Minibinder variants against a bacterial ribonuclease P protein

The target was the protein component of bacterial ribonuclease P.

Target sequence: MIEALSGRRTFERLRAEGMRRGRGPLRLVSRPAPAHNPTQSARIGFSISRKVGNAVQRNRIRRRIRATLQDISRQTPSILPPGDYLFRVTSKIEHWSPSELRAIVSELLSPSAMSGAKP

Starting binder sequence: SLYKELELEVVYDEENDQLKLDAAFKIGDKNLYGAFTVIADAYEKGEGGEIILKELEDEDGNKPAEEYLKIAEEMIKKEFPKLKFVISEEYN

Predicted starting complex, target first:
Amino acid sequence: MIEALSGRRTFERLRAEGMRRGRGPLRLVSRPAPAHNPTQSARIGFSISRKVGNAVQRNRIRRRIRATLQDISRQTPSILPPGDYLFRVTSKIEHWSPSELRAIVSELLSPSAMSGAKP
Amino acid sequence: SLYKELELEVVYDEENDQLKLDAAFKIGDKNLYGAFTVIADAYEKGEGGEIILKELEDEDGNKPAEEYLKIAEEMIKKEFPKLKFVISEEYN
Repeated sequence: MIEALSGRRTFERLRAEGMRRGRGPLRLVSRPAPAHNPTQSARIGFSISRKVGNAVQRNRIRRRIRATLQDISRQTPSILPPGDYLFRVTSKIEHWSPSELRAIVSELLSPSAMSGAKP
Repeated sequence: SLYKELELEVVYDEENDQLKLDAAFKIGDKNLYGAFTVIADAYEKGEGGEIILKELEDEDGNKPAEEYLKIAEEMIKKEFPKLKFVISEEYN
């Protein structure tokens, strides 16, 4: 189940405690729900740089990523466990096909990517 | 009849202690896309601050006709009735 990420406290905890991963212009900051008291949902937020495009283009990017996550939530929920997820987009990604976007999002969500931050 | 729908996506900008709101408006057959900011405390309380229009564009990326800007303003004022609606210099 996917919900919108909200609350200043939640964003502050993501900044302070979140694990960071990236594949080019798409970045993820995530913080899993505690095992002993997990939330019931993945809460999803977006931070898309204004240099990526105008409001129309940024809205389209957000909808593409959210749709991809909704598909993952239905088909492969184990890679999107409950927790807080902030997707950052830092430059243009319109050239990514739907399948490329899904592959990259899945890579960012994978246990190896989530456990390993590399310089 | 004139159908109106507003969808908001909110993200916290910690550097400036504000919320950035990306908005999608449906106004009849028209779609508009906007960006707003509001200081975090005012957003959480629903009062005591300004909601500042940074961008508003139609589907082609152009500024909308003034009629649609006024409708979008009314929709935002309905959503945040105790915040002051302000158009930023960046918009003009």

All structures and binding outcomes described here were computed, and none was measured in an experiment.

Trial 1 made the replacement L19->Y in the binder's second strand, where the leucine had no lasting contact with the target. Predicted binding improved greatly, and this variant became the working design. Y19 lay against target R8 and hydrogen-bonded to its backbone. Elsewhere, binder D22 gained a salt bridge with target R58, while binder V11 lost contact with target F46. The longer, hydroxyl-tipped side chain probably bridged a gap that leucine could not.

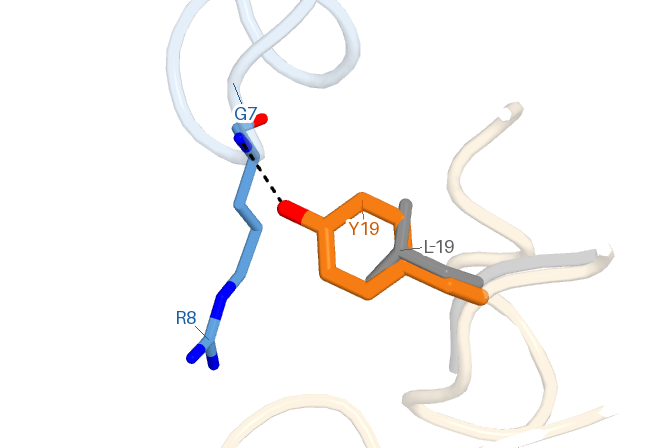
L19->Y near target G7 and R8, with the old side chain in gray, the new one in orange and target residues in blue. Dashes in these pictures mark polar contacts in a single prediction; the text goes by what most predictions agree on, which may be fewer bonds.

Trial 2 combined D17->A and D22->N in the second strand. D17 had formed a salt bridge with target R8, and D22 with target R58 and R62. The variant ranked far worse and was dropped. It could not be placed reliably on the target, so its contacts were unknown. Removing negative charge opposite these arginines was the likely cause, though neither replacement was tested alone.

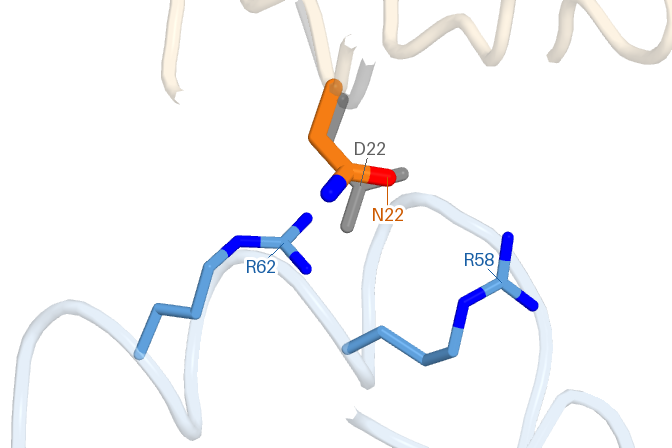
D22->N beside target R58 and R62.

In trial 3, V10->W replaced a first-strand valine that only grazed target L5 and F11. The result was a much poorer predicted binder, and V10 stayed. The tryptophan made only glancing contact with target L5, S6 and F11. Binder Y12 gained hydrogen bonds to target R15, F46 and S47, but binder V11, Y12 and E14 lost their packing against target F11, R8 and R15, respectively. The bulky ring may have shifted how the strand sat on the target.

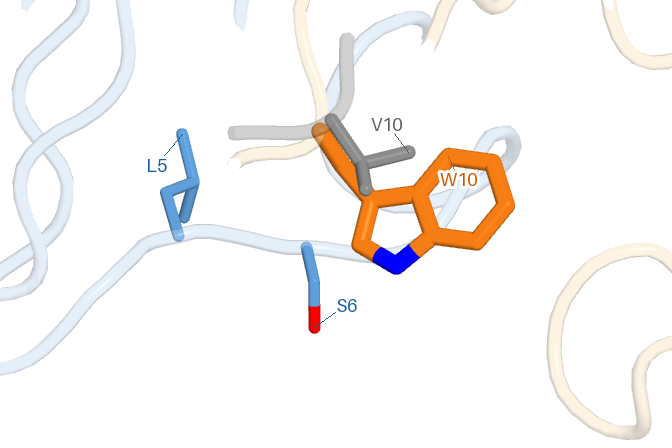
V10->W with target L5 and S6.

Trial 4 tested A40->Y in the binder's first helix, where the alanine lightly brushed target R8. Predicted binding fell sharply, so the alanine was retained. Y40 did rest against R8, but the salt bridges from binder D41 to R8 and from binder D22 to target R58 disappeared. Binder V11 also moved from target F11 to F46 and S47. The ring plausibly gained its contact at the expense of more useful charge pairing.

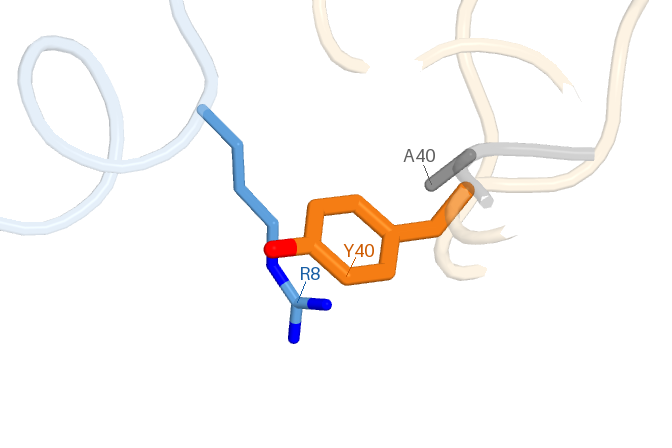
A40->Y next to target R8.

Trial 5 paired A40->L, at the same site near target R8, with E57->D in the fourth strand. E57 had lain against target N54 and hydrogen-bonded to the backbone of target A55. The pair ranked far worse and was not kept. L40 packed against R8, D57 only skimmed target N54, A55 and V56, and packing along the binder's first strand was rearranged. Crowding at position 40, the shorter reach of aspartate, or both could have been responsible.

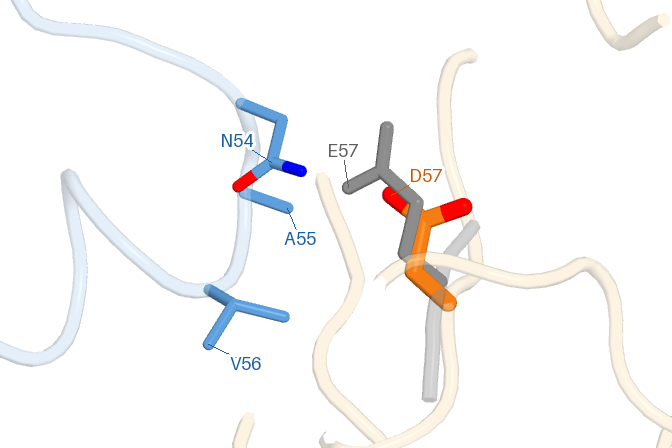
E57->D with target N54, A55 and V56.

Trial 6 introduced Y12->G in the first strand and Y33->F in the third. Y12 had packed against target R8 and F11, and Y33 against target A55, V56 and N59. Predicted binding was greatly reduced, and both tyrosines stayed. No dependable model of the complex emerged. Glycine removes a whole side chain and tends to loosen a strand, so it seemed a likelier cause than the missing hydroxyl at position 33, but the trial did not separate them.

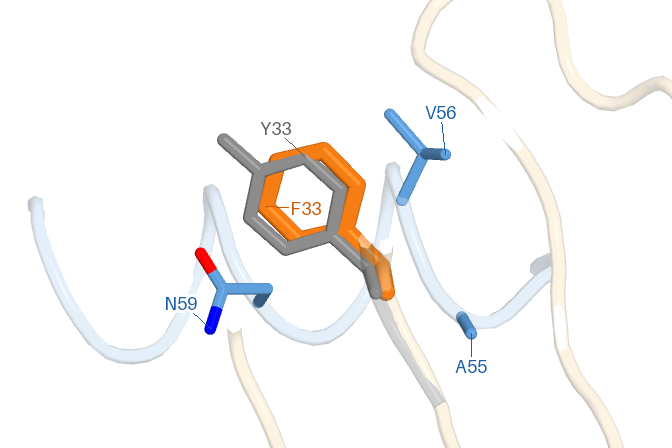
Y33->F beside target A55, V56 and N59.

In trial 7, E7->D shortened a first-strand side chain that formed a salt bridge with target R63. This variant ranked far below the working design and was set aside. D7 held no consistent contact with the target. Because the charge was the same, the loss pointed to reach: aspartate is shorter by a methylene group and apparently could not span the distance to R63.

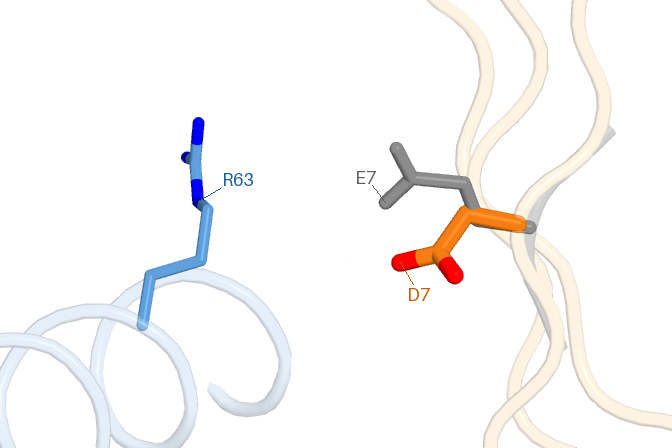
E7->D and target R63.

Trial 8 made E9->I in the same strand, where the glutamate lay against target F46 and R62 and formed a salt bridge with target R66. It gave a far poorer predicted binder and was discarded. I9 preserved the packing but not the salt bridge, although binder E7 now paired with R66. Binder V11 lost contact with target F11, and binder E57 its hydrogen bond to target A55. Nonpolar contact alone seemed insufficient at position 9.

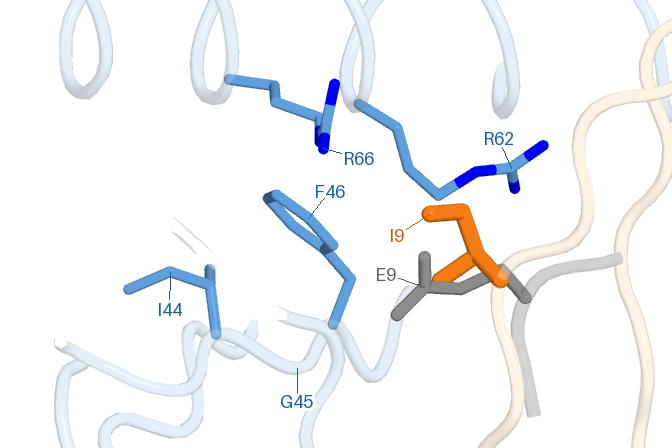
E9->I among target I44, G45, F46, R62 and R66.

Trial 9 combined Y3->D, in a loop with no regular target contact, and K54->A, at a fourth-strand site that only brushed target R50. Predicted binding was essentially unchanged, and the working design stayed as it was. D3 found no stable partner either, and A54 remained at the edge of R50. Both positions appeared peripheral to the interface.

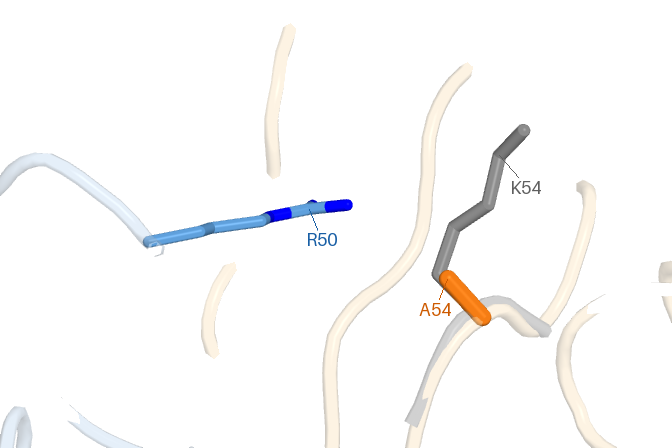
K54->A near target R50.

Trial 10 tested V11->S in the first strand, where the valine rested against target F11. The variant ranked much worse, so V11 was kept. Serine made only faint contact with target F11 and F46. The salt bridge from binder D22 to target R58 was lost, as was the hydrogen bond from binder E57 to target A55. A small polar side chain was probably a poor match for this aromatic patch.

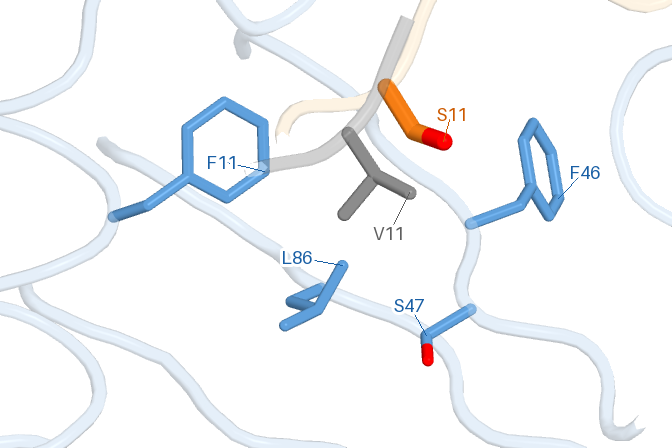
V11->S with target F11, F46, S47 and L86.

In trial 11, A35->I enlarged a third-strand residue that had been in marginal contact with target R58. Predicted binding dropped steeply, and the replacement was rejected. The binder's position on the target was too uncertain for contacts to explain the result. One possibility was that the branched side chain did not fit the space around the alanine.

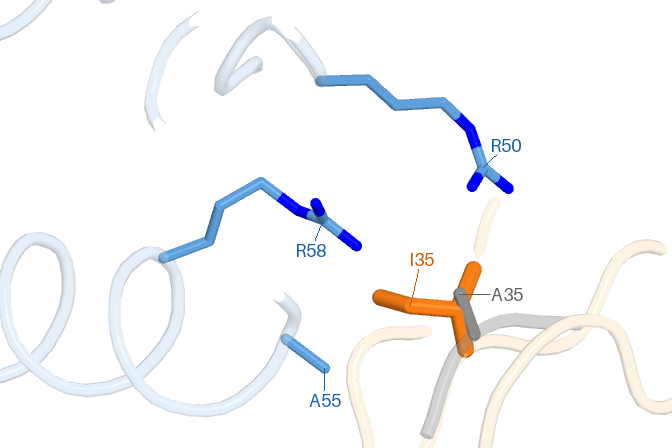
A35->I beside target R50, A55 and R58.

Trial 12 made V10->A at the first-strand valine that grazed target L5 and F11. This was a better predicted binder and became the working design, now carrying Y19 and A10. The alanine still touched L5 and F11 only lightly, while binder E44 gained a hydrogen bond to the backbone of target R8. Taken with the tryptophan result, this suggested that less bulk at position 10 let the surrounding interface settle more favorably.

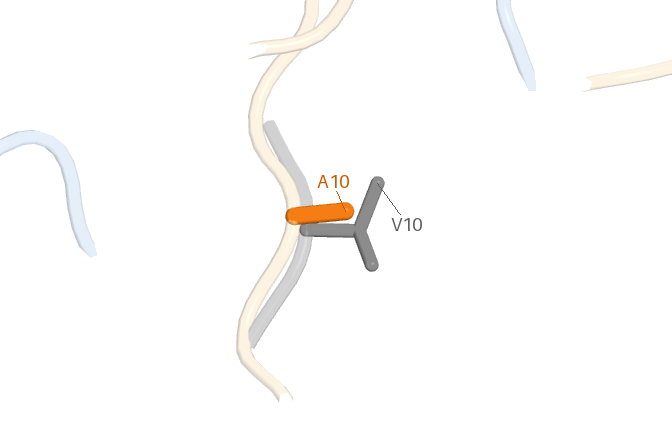
V10->A, with no target residue close enough to be drawn.

Trial 13 introduced G34->Y in the third strand, where the glycine had minimal contact with target A55. The variant ranked far worse than the working design and was not carried forward. No trustworthy bound arrangement was obtained, leaving the cause open. A large ring in place of glycine might have crowded either the target or the binder's own fold.

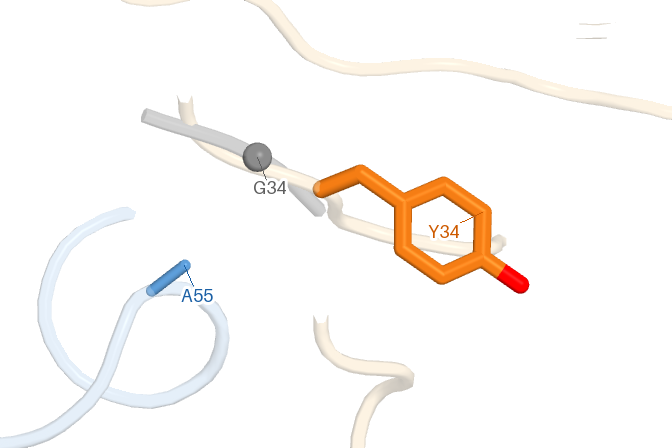
G34->Y near target A55, with the variant laid onto the earlier design's pose.

Trial 14 joined D41->W in the first helix with E59->K in a loop. D41 had formed a salt bridge with target R8, whereas E59 only skimmed target V56. Predicted binding was strongly reduced, and neither replacement was kept. The modelled complex was too uncertain to yield contacts. Losing the salt bridge, adding bulk and making the binder less negative against an arginine-rich surface could each have contributed.

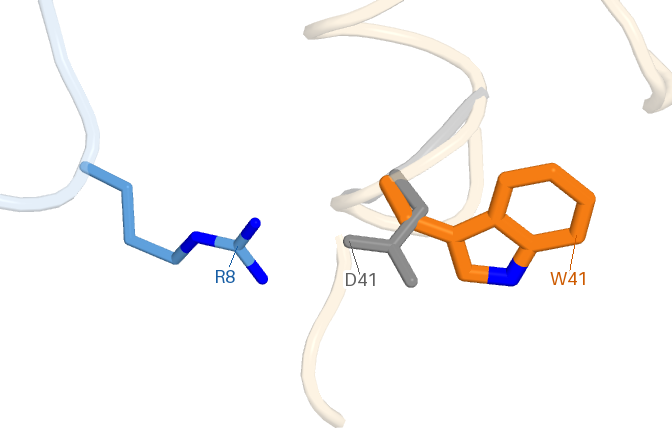
D41->W near target R8, with the variant superimposed on the earlier design's pose.

Trial 15 combined V11->E in the first strand with E55->P in the fourth. V11 had packed against target F11, while E55 had paired with target R58 and hydrogen-bonded to the backbone of target A55. A much poorer predicted binder resulted, and the working design was retained. Binder E11 lay against target F46 and S47 and hydrogen-bonded to S47 and the backbone of target I48. P55 had no persistent contact, binder E57 lost its hold on target N54 and A55, and binder E9 left target F46. Proline may have distorted its strand besides removing an acid, but its effect could not be separated from that of the new charge at position 11.

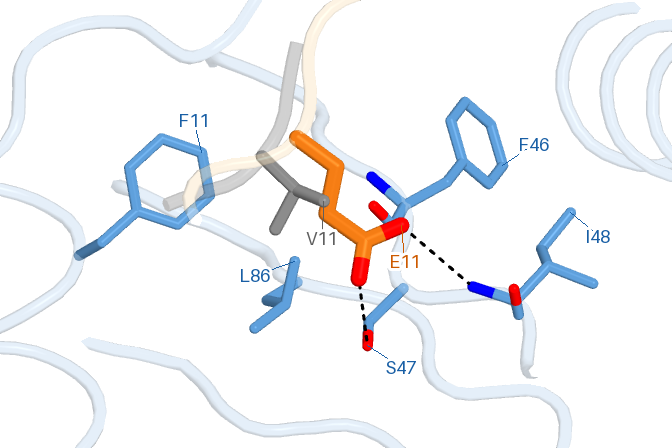
V11->E among target F11, F46, S47, I48 and L86.

Trial 16 made E14->R in a loop and T37->D in the third strand. E14 had packed against target R15 and formed a salt bridge with it, while T37 had no stable target contact. Predicted binding improved, and both replacements entered the working design. R14 lay against target E12 and R15 and formed a salt bridge with E12, despite the nearby positive charge of R15. D37 paired with target R50, which also gained packing from binder K20 and a hydrogen bond to the backbone of binder F36. Either new charge pair might have driven the gain, since neither was tested alone.

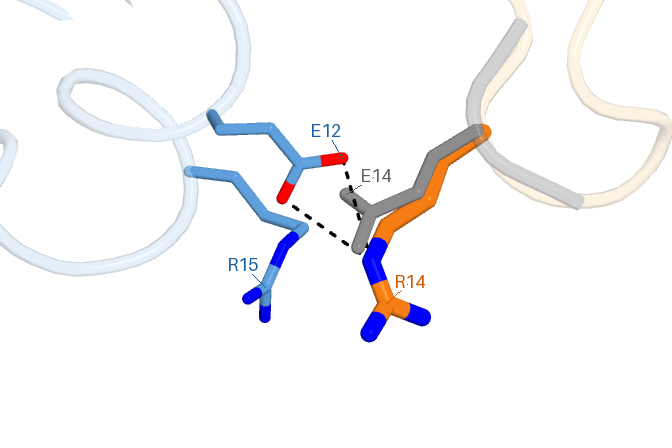
E14->R beside target E12 and R15.

The best design overall carried V10->A, E14->R, L19->Y and T37->D. It ranked far better than the start, and its interface was predicted with confidence.

Final binder sequence: SLYKELELEAVYDRENDQYKLDAAFKIGDKNLYGAFDVIADAYEKGEGGEIILKELEDEDGNKPAEEYLKIAEEMIKKEFPKLKFVISEEYN

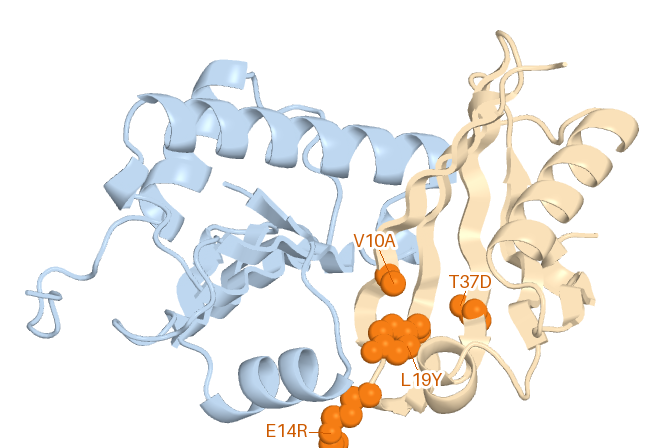
The whole final complex, with the target in pale blue, the binder in pale orange and side chains that differ from the start as orange spheres.

The predictions favored a binder whose acidic side chains reached the target's arginines. Binder E7 met target R63 and binder E9 met target R66, with length apparently important at position 7 and charge at position 9. Binder D17, D41 and E44 surrounded target R8, binder D22 and E55 shared target R58, and binder D37 met target R50, although none of these acids was tested singly. Nor was binder E57, which hydrogen-bonded to the backbone of target A55.

Among uncharged residues, the predictions favored tyrosine at binder position 19 to reach the backbone of target R8, a nonpolar valine at 11 against target F11, and a small alanine at 10. Binder Y12 and Y33 supplied further aromatic packing. The changes to avoid, by these predictions, were added bulk at binder positions 10, 34, 35 and 40, a small polar residue at 11, and shortening or neutralizing the glutamates at 7 and 9. Introducing glycine or proline into the contacting strands also looked unfavorable, though only on the evidence of paired replacements.